Student: Here is the starting design, a 65-residue minibinder against shikimate kinase from Pseudomonadota.

Target: MATHKSLVLVGMMGTGKSTIGKEVAKKLKIEFVDTDILIEDDANLTIAEIFEKNGEKYFRELEEKIFLKIKNDKEKIISVGGGAFINEIIRKKILKEYLSIWLNMDEDLIITRIKRNAKKRPMVDQNDIEKSIKNLKKNRDPIYKLANYQINCNLNSKNKIIEKVIDFYEKNNN

Binder: GFSLKEMEEMLDILREIMVGLDELIERADKAGEDELSEALQQAQIKVFQARKMVKNEYYAKKRAQ

This is the structural model for those sequences.
Amino acid sequence: MATHKSLVLVGMMGTGKSTIGKEVAKKLKIEFVDTDILIEDDANLTIAEIFEKNGEKYFRELEEKIFLKIKNDKEKIISVGGGAFINEIIRKKILKEYLSIWLNMDEDLIITRIKRNAKKRPMVDQNDIEKSIKNLKKNRDPIYKLANYQINCNLNSKNKIIEKVIDFYEKNNN
Amino acid sequence: GFSLKEMEEMLDILREIMVGLDELIERADKAGEDELSEALQQAQIKVFQARKMVKNEYYAKKRAQ
């Protein structure tokens, strides 16, 4: 009996995981799940509010709980937050039961996109954002590399990235 | 060849171009202008490649000093 695995997109914030995931799911005619939305729905708070009110440790515990609750009974495309794959429990489940793709984007473009959005939040130090992103990427890339496949987002247009995700999904499920 | 200072300035200019292209891509996408968005994305890829070339030369020269 053929088993069709769902696909999980991993990678840093600002890489377009949800945008790519939605379009891939639409073209494949399967469900799209964004775990950050599931977390916000469960908490009745935005991610930012959860961090502010409950702290990072609480968020990571909720993130793990929500991911483990996702039913793997039908094919879906799942976008997870930037820190989710860093959690060993989440990562081991993804590597055992799912297909995984790292959307790898160069730090300069990630910084550019995050700085543009941060202009709307005046309490954020723009220089600290650059250092934070560089540090996070340096520490996280060795772990993201454990994903089944990697796509270089700086060398491919959005349409090409979508094509590559679909090709990988179909080759590994048919 | 370019000095370290010249390359620093070039890297800043190329970053500014990447930022502008990224904004235009977002606007084209929201407007449903798929051909324009694709053209702008191809331009951004080329600017990224050029910036990487300057960055590689910059660190090679800095390491030699």
């Amino acid at each position: 009996m053929a088993t069709h695995k769902s696909l999980v997109l991993v990678g840093m914030m600002g890489t377009g995981k949800s945008t790519i995931g939605k379009e891939v799911a639409k073209k494949l005619k399967i469900e799209f799940v964004d775990t950050d939305i599931l977390i916000e729905d469960d908490a009745n708070l935005t991610i930012a509010e959860i961090f502010e009110k409950n702290g990072e440790k609480y968020f990571r515990e909720l993130e793990e709980k929500i991911f483990l609750k996702i039913k793997n009974d039908k094919e879906k495309i799942i976008s997870v937050g930037g820190g989710a794959f860093i959690n060993e429990i989440i990562r081991k489940k993804i590597l055992k039961e799912y297909l995984s793709i790292w959307l790898n984007m160069d730090e300069d473009l990630i910084i550019t996109r995050i700085k543009r959005n941060a202009k709307k939040r005046p309490m954020v130090d723009q220089n600290d954002i650059e250092k934070s992103i560089k540090n996070l990427k340096k520490n996280r890339d060795p772990i993201y590399k454990l994903a089944n496949y990697q796509i270089n987002c700086n060398l491919n247009s959005k349409n090409k990235i979508i094509e590559k995700v679909i090709d990988f999904y179909e080759k590994n499920n048919n | 060849g370019f000095s370290l200072k010249e390359m620093e300035e070039m890297l800043d200019i190329l970053r500014e171009i990447m930022v502008g292209l990224d904004e235009l891509i977002e606007r084209a996408d929201k407007a449903g202008e798929d051909e324009l968005s694709e053209a702008l994305q191809q331009a951004q890829i080329k600017v990224f490649q050029a910036r990487k070339m300057v960055k590689n030369e910059y660190y090679a020269k800095k390491r030699a000093q």

How does it sit?

Tutor: Two binder helices lie against the target. These structures are predictions, and every change in binding is a computer's estimate, not a measurement. Below, residues numbered above 100 belong to the target and the rest to the binder.

On the first helix, M18 and V19 rest on L109 and T112, while salt bridges join R15 to D108 and E130, D22 to R113 and R116, E26 to R116, and D29 to K158. On the second, E38, Q41, I45, F48 and Q49 follow the target's loop from N154 to S157, and R51 and K55 pair with D108.

Student: What does R15M do?

Tutor: Predicted binding is greatly improved, making this the best design so far. Methionine gives up both salt bridges and lies against D108, T112 and K115, while V19 gains contact with K115 and R116. A flexible, nonpolar chain seems to suit this helix face better than a charge.

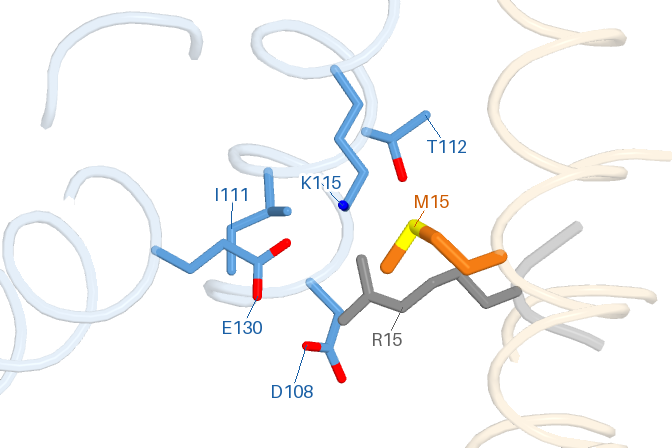
R15M near target D108, T112, K115 and E130, with the old side chain gray, the new one orange and target residues blue. These views use one predicted model apiece and draw its polar contacts as dashes; only those that persist from model to model count as bonds in the text.

Student: And M15L with V19I?

Tutor: The pair reduces predicted binding and is dropped. I19 reaches K119 and new salt bridges form nearby, but L15 loses D108 and only grazes T112 and K115. Leucine may lack methionine's reach, though either substitution could be responsible.

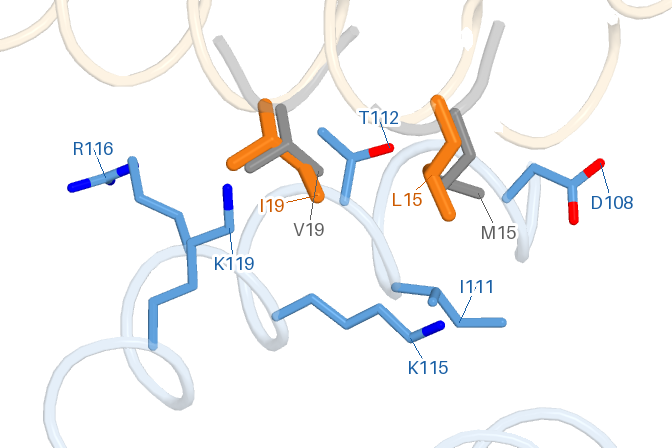
M15L and V19I beside target D108, T112, K115, R116 and K119.

Student: What about E23D, on the first helix?

Tutor: Predicted binding is essentially unchanged, so E23 stays. Both acids lie against R116, which suggests that length matters little here.

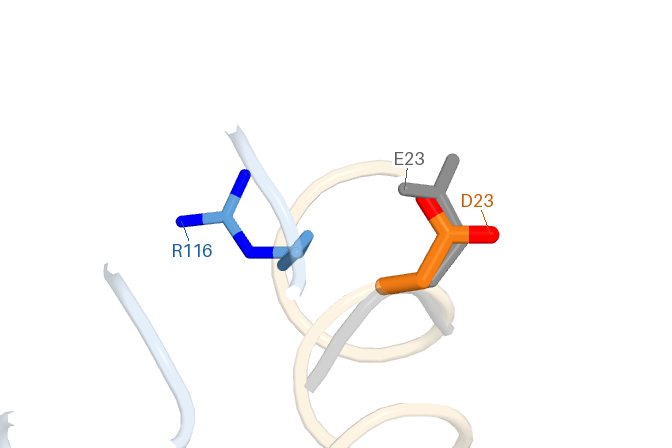
E23D beside target R116.

Student: How does F48Y fare, on the second helix?

Tutor: It improves predicted binding and joins the best design so far. The ring keeps D106, L109 and N154 and also meets L155, although K52 loses its salt bridge to D106. Tyrosine probably suits this partly polar patch because its hydroxyl can hydrogen-bond with D106.

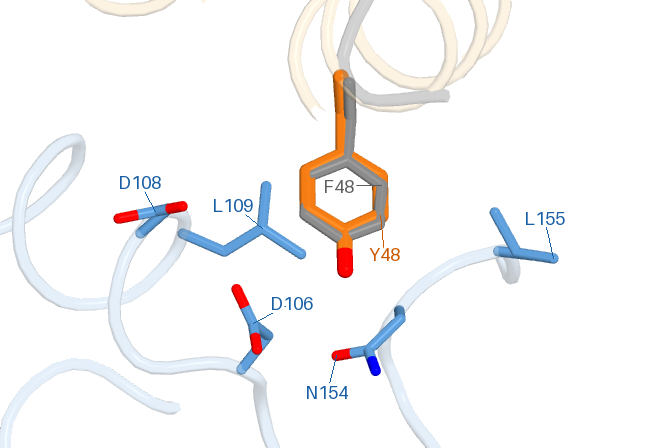
F48Y among target D106, L109, N154 and L155.

Student: What if G20A accompanies E23D?

Tutor: Predicted binding stays about level, and neither is kept. Position 20 has no lasting target contact with either residue, and D23 still meets R116. Q41 gains packing against K158, without evident benefit.

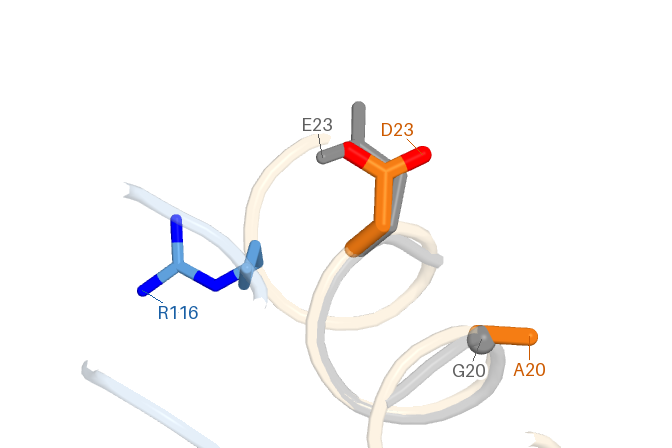
E23D and G20A, with target R116.

Student: And E38D with R51M?

Tutor: Predicted binding is sharply reduced, so both are discarded. The shorter D38 loses the hydrogen bond to S157, and M51 touches D108 but cannot form a salt bridge. I45 also loses N156. Both polar links may matter, but this variant cannot separate them.

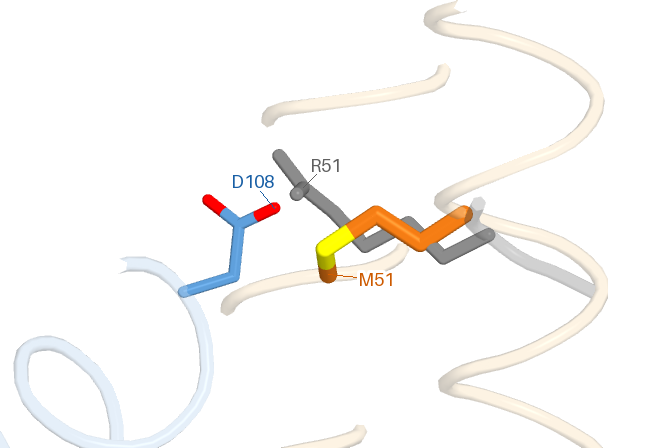
R51M beside target D108.

Student: What comes of Q42R with Y48F?

Tutor: They reduce predicted binding, so Q42 and Y48 stay. R42 loses a faint contact with S157. F48 keeps the same neighbors, and K52 pairs with D106 again. The missing hydroxyl is a plausible cause, given the earlier gain from tyrosine, though R42 may contribute.

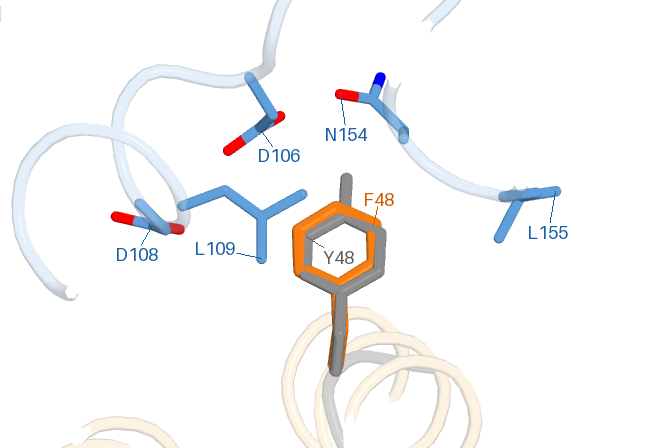
Y48F among target D106, L109, N154 and L155.

Student: What about E23Q?

Tutor: Predicted binding is reduced, and E23 remains. Glutamine still lies against R116, but V19 loses that contact. Since aspartate was tolerated, negative charge beside this arginine seems to be what counts.

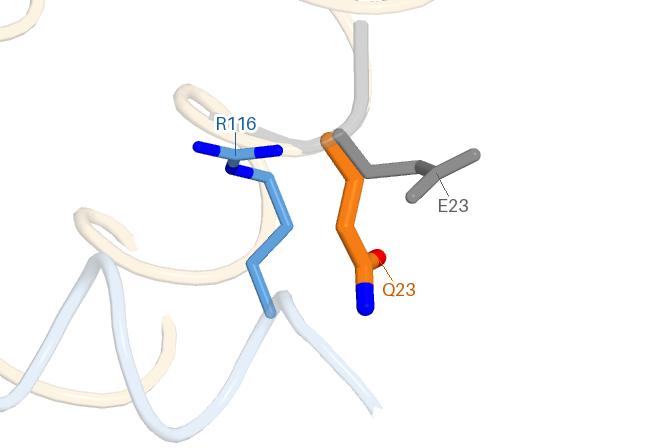
E23Q beside target R116.

Student: And Y48H?

Tutor: Here predicted binding is greatly reduced, so tyrosine stays. Histidine keeps D106, L109 and N154, but both it and Q49 lose L155, and K52's renewed salt bridge with D106 does not compensate. The smaller, more polar ring probably covers this patch poorly.

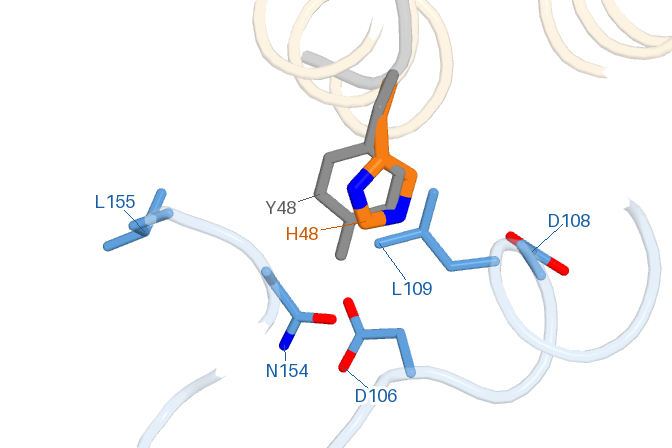
Y48H among target D106, L109, N154 and L155.

Student: Next door, what does Q49Y do?

Tutor: It reduces predicted binding steeply and is set aside. Glutamine rests on L155, whereas tyrosine finds no stable contact. Perhaps a rigid ring cannot settle where the flexible chain does.

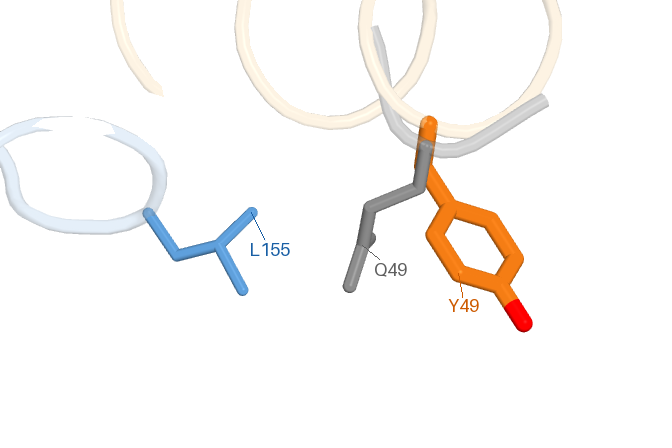
Q49Y beside target L155.

Student: How about M10I with M18L?

Tutor: Predicted binding is reduced, and both methionines stay. Position 10 is off the interface either way, while L18 leaves L109 and only brushes T112. Lost packing at 18 could explain it, though M10I might affect the binder's own fold.

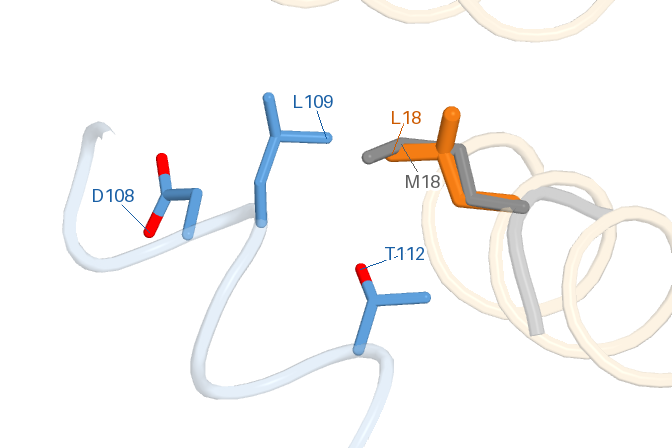
M18L near target D108, L109 and T112.

Student: And I45Y, facing the loop?

Tutor: The prediction is for much reduced binding, so I45 remains. Tyrosine keeps L155 but trades N156 for N154, while Y48 loses N154 and M15 loses D108. The bulky ring appears to disturb the fit beyond its own position.

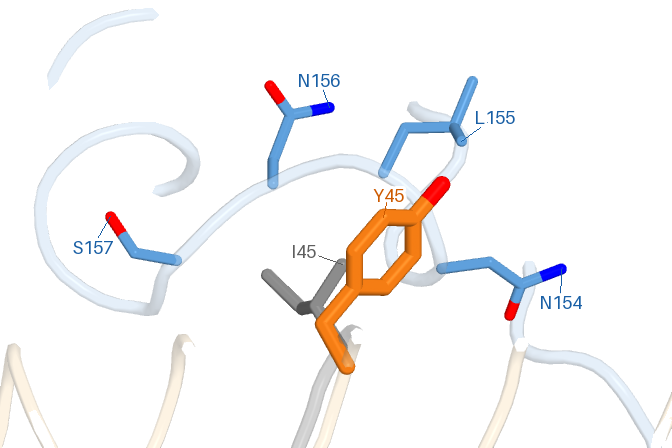
I45Y against target N154, L155, N156 and S157.

Student: What does Q42M change?

Tutor: Predicted binding is about the same, and the substitution is not kept. The faint touch on S157 goes, as does M15's contact with D108. Position 42 seems to contribute little.

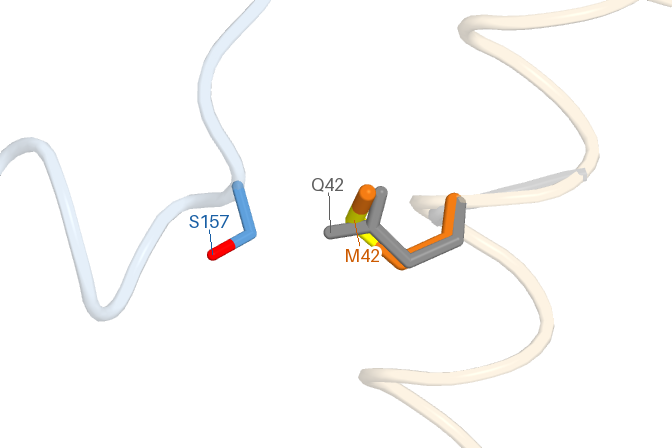
Q42M near target S157.

Student: And V19T?

Tutor: That reduces predicted binding, so valine stays. Threonine is similar in size, yet it loses K115 and R116 and scarcely meets T112, which D22 also loses. A hydroxyl probably sits poorly against the hydrocarbon parts of those side chains.

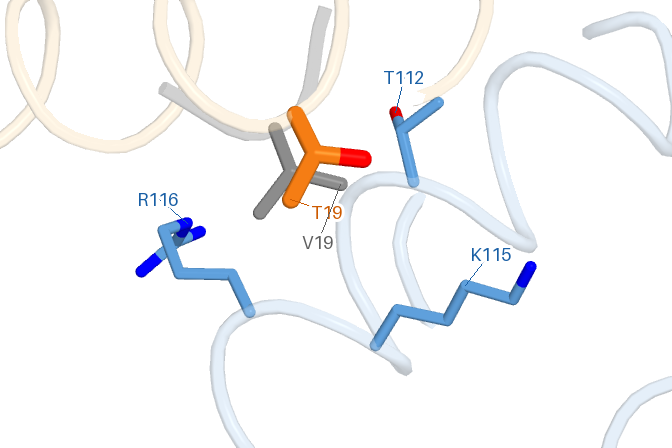
V19T beside target T112, K115 and R116.

Student: What happens with E26H and K52Q together?

Tutor: Predicted binding is improved, and both enter the best design so far. H26 stays against R116 without the salt bridge, and Q52, replacing a lysine with no lasting contact, lightly touches D106 and D108. These contacts do not readily explain the gain, and neither substitution can be credited alone.

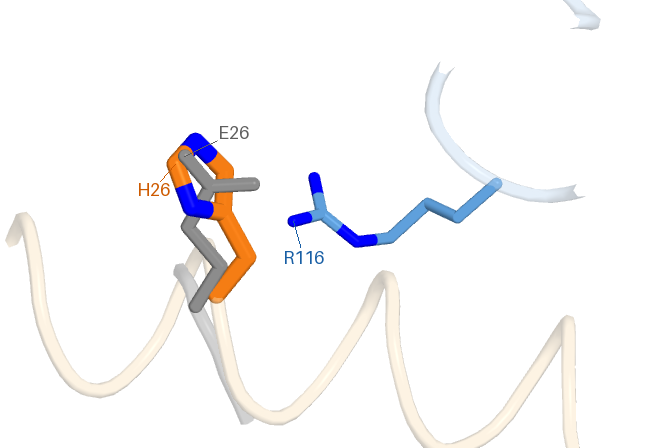
E26H beside target R116.

Student: What if M15R restores the arginine?

Tutor: Predicted binding is reduced, so methionine stays. M15 by now covers D108, I111, T112 and K115, while arginine keeps only D108, and V19 loses K115 and R116. M18 and D22 gain L109, but packing along the target helix again seems worth more.

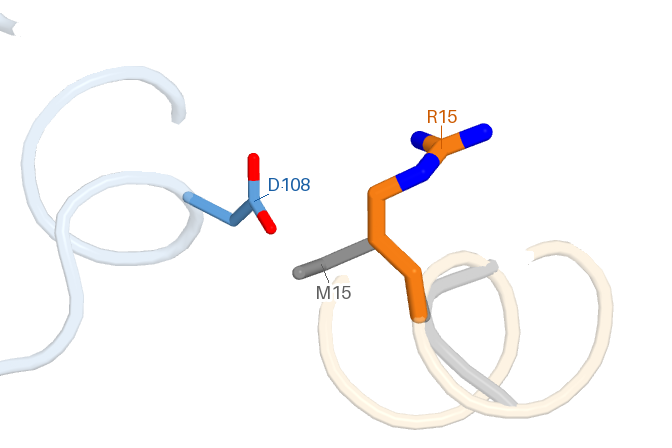
M15R beside target D108, with the old binder laid onto the new pose.

Student: And E23Q combined with Q49H?

Tutor: The result is a large reduction in predicted binding, and neither is kept. Q23 loses the salt bridge that E23 now makes with R116, and H49 loses L155, despite a new hydrogen bond from H26 to R116. Both losses plausibly count, since E23Q and a ring at 49 each hurt earlier.

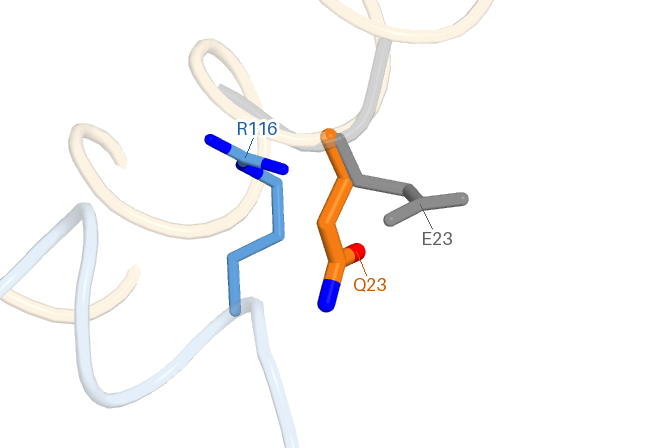
E23Q beside target R116.

Student: What about M15Q?

Tutor: It reduces predicted binding and is dropped. Glutamine hydrogen-bonds to T112 but gives up methionine's broad packing, and D22 loses T112. With length roughly matched, nonpolar character looks important here.

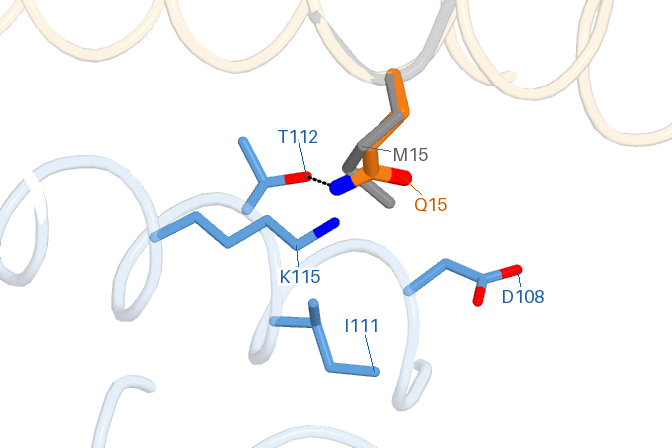
M15Q near target D108, I111, T112 and K115.

Student: And M18N?

Tutor: Predicted binding is reduced, so M18 stays. Methionine now rests on T112, which asparagine hardly reaches. As with leucine, the shorter chain seems unable to fill the gap.

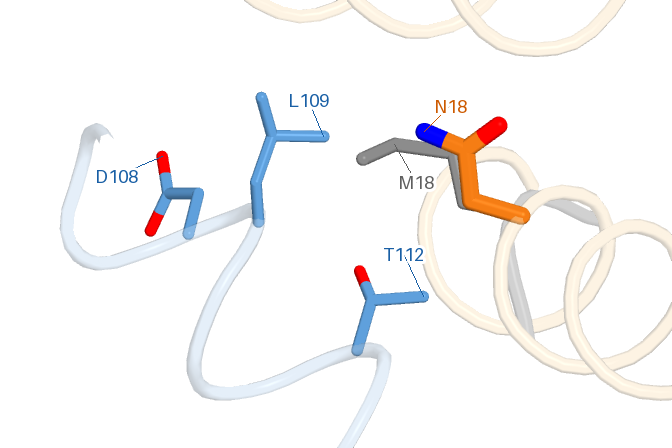
M18N near target D108, L109 and T112.

Student: Which design comes out best overall?

Tutor: The one carrying R15M, E26H, F48Y and K52Q. Its predicted binding is greatly improved over the start, and its interface is modelled with confidence, including a hydrogen bond from Y48 to D106.

Final design: GFSLKEMEEMLDILMEIMVGLDELIHRADKAGEDELSEALQQAQIKVYQARQMVKNEYYAKKRAQ

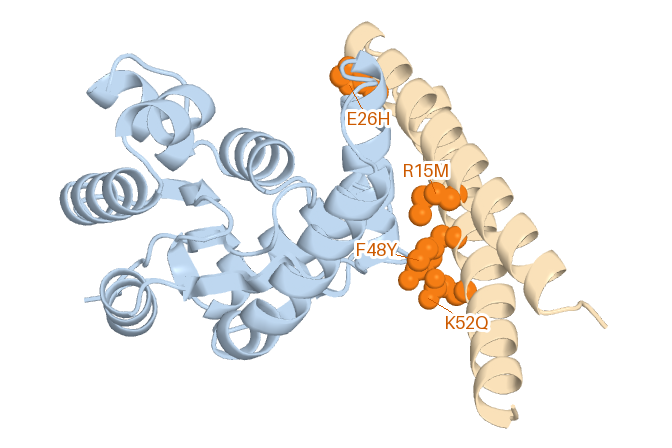
The final complex, with the target pale blue, the binder pale orange and side chains that differ from the start as orange spheres.

Student: So what does this target want from a binder?

Tutor: On the first helix, the predictions favor nonpolar packing around the target's T112, with long, flexible methionines at 15 and 18 and valine at 19, plus an acid at 23 beside R116. On the second, they favor compact isoleucine at 45, tyrosine at 48 and glutamine at 49, all meeting L155.

Polar links surround that core: D22 to R113 and R116, D29 to K158, E38 to S157, Q41 to the backbone of K158, and R51 and K55 to D108. None was tested singly, and H26 and Q52 are supported only as a pair. Positions 20 and 42 appear to matter little.

The predictions argue against polar replacements at 15, 18 and 19, losing the charge at 23, histidine at 48, and rings at 45 or 49.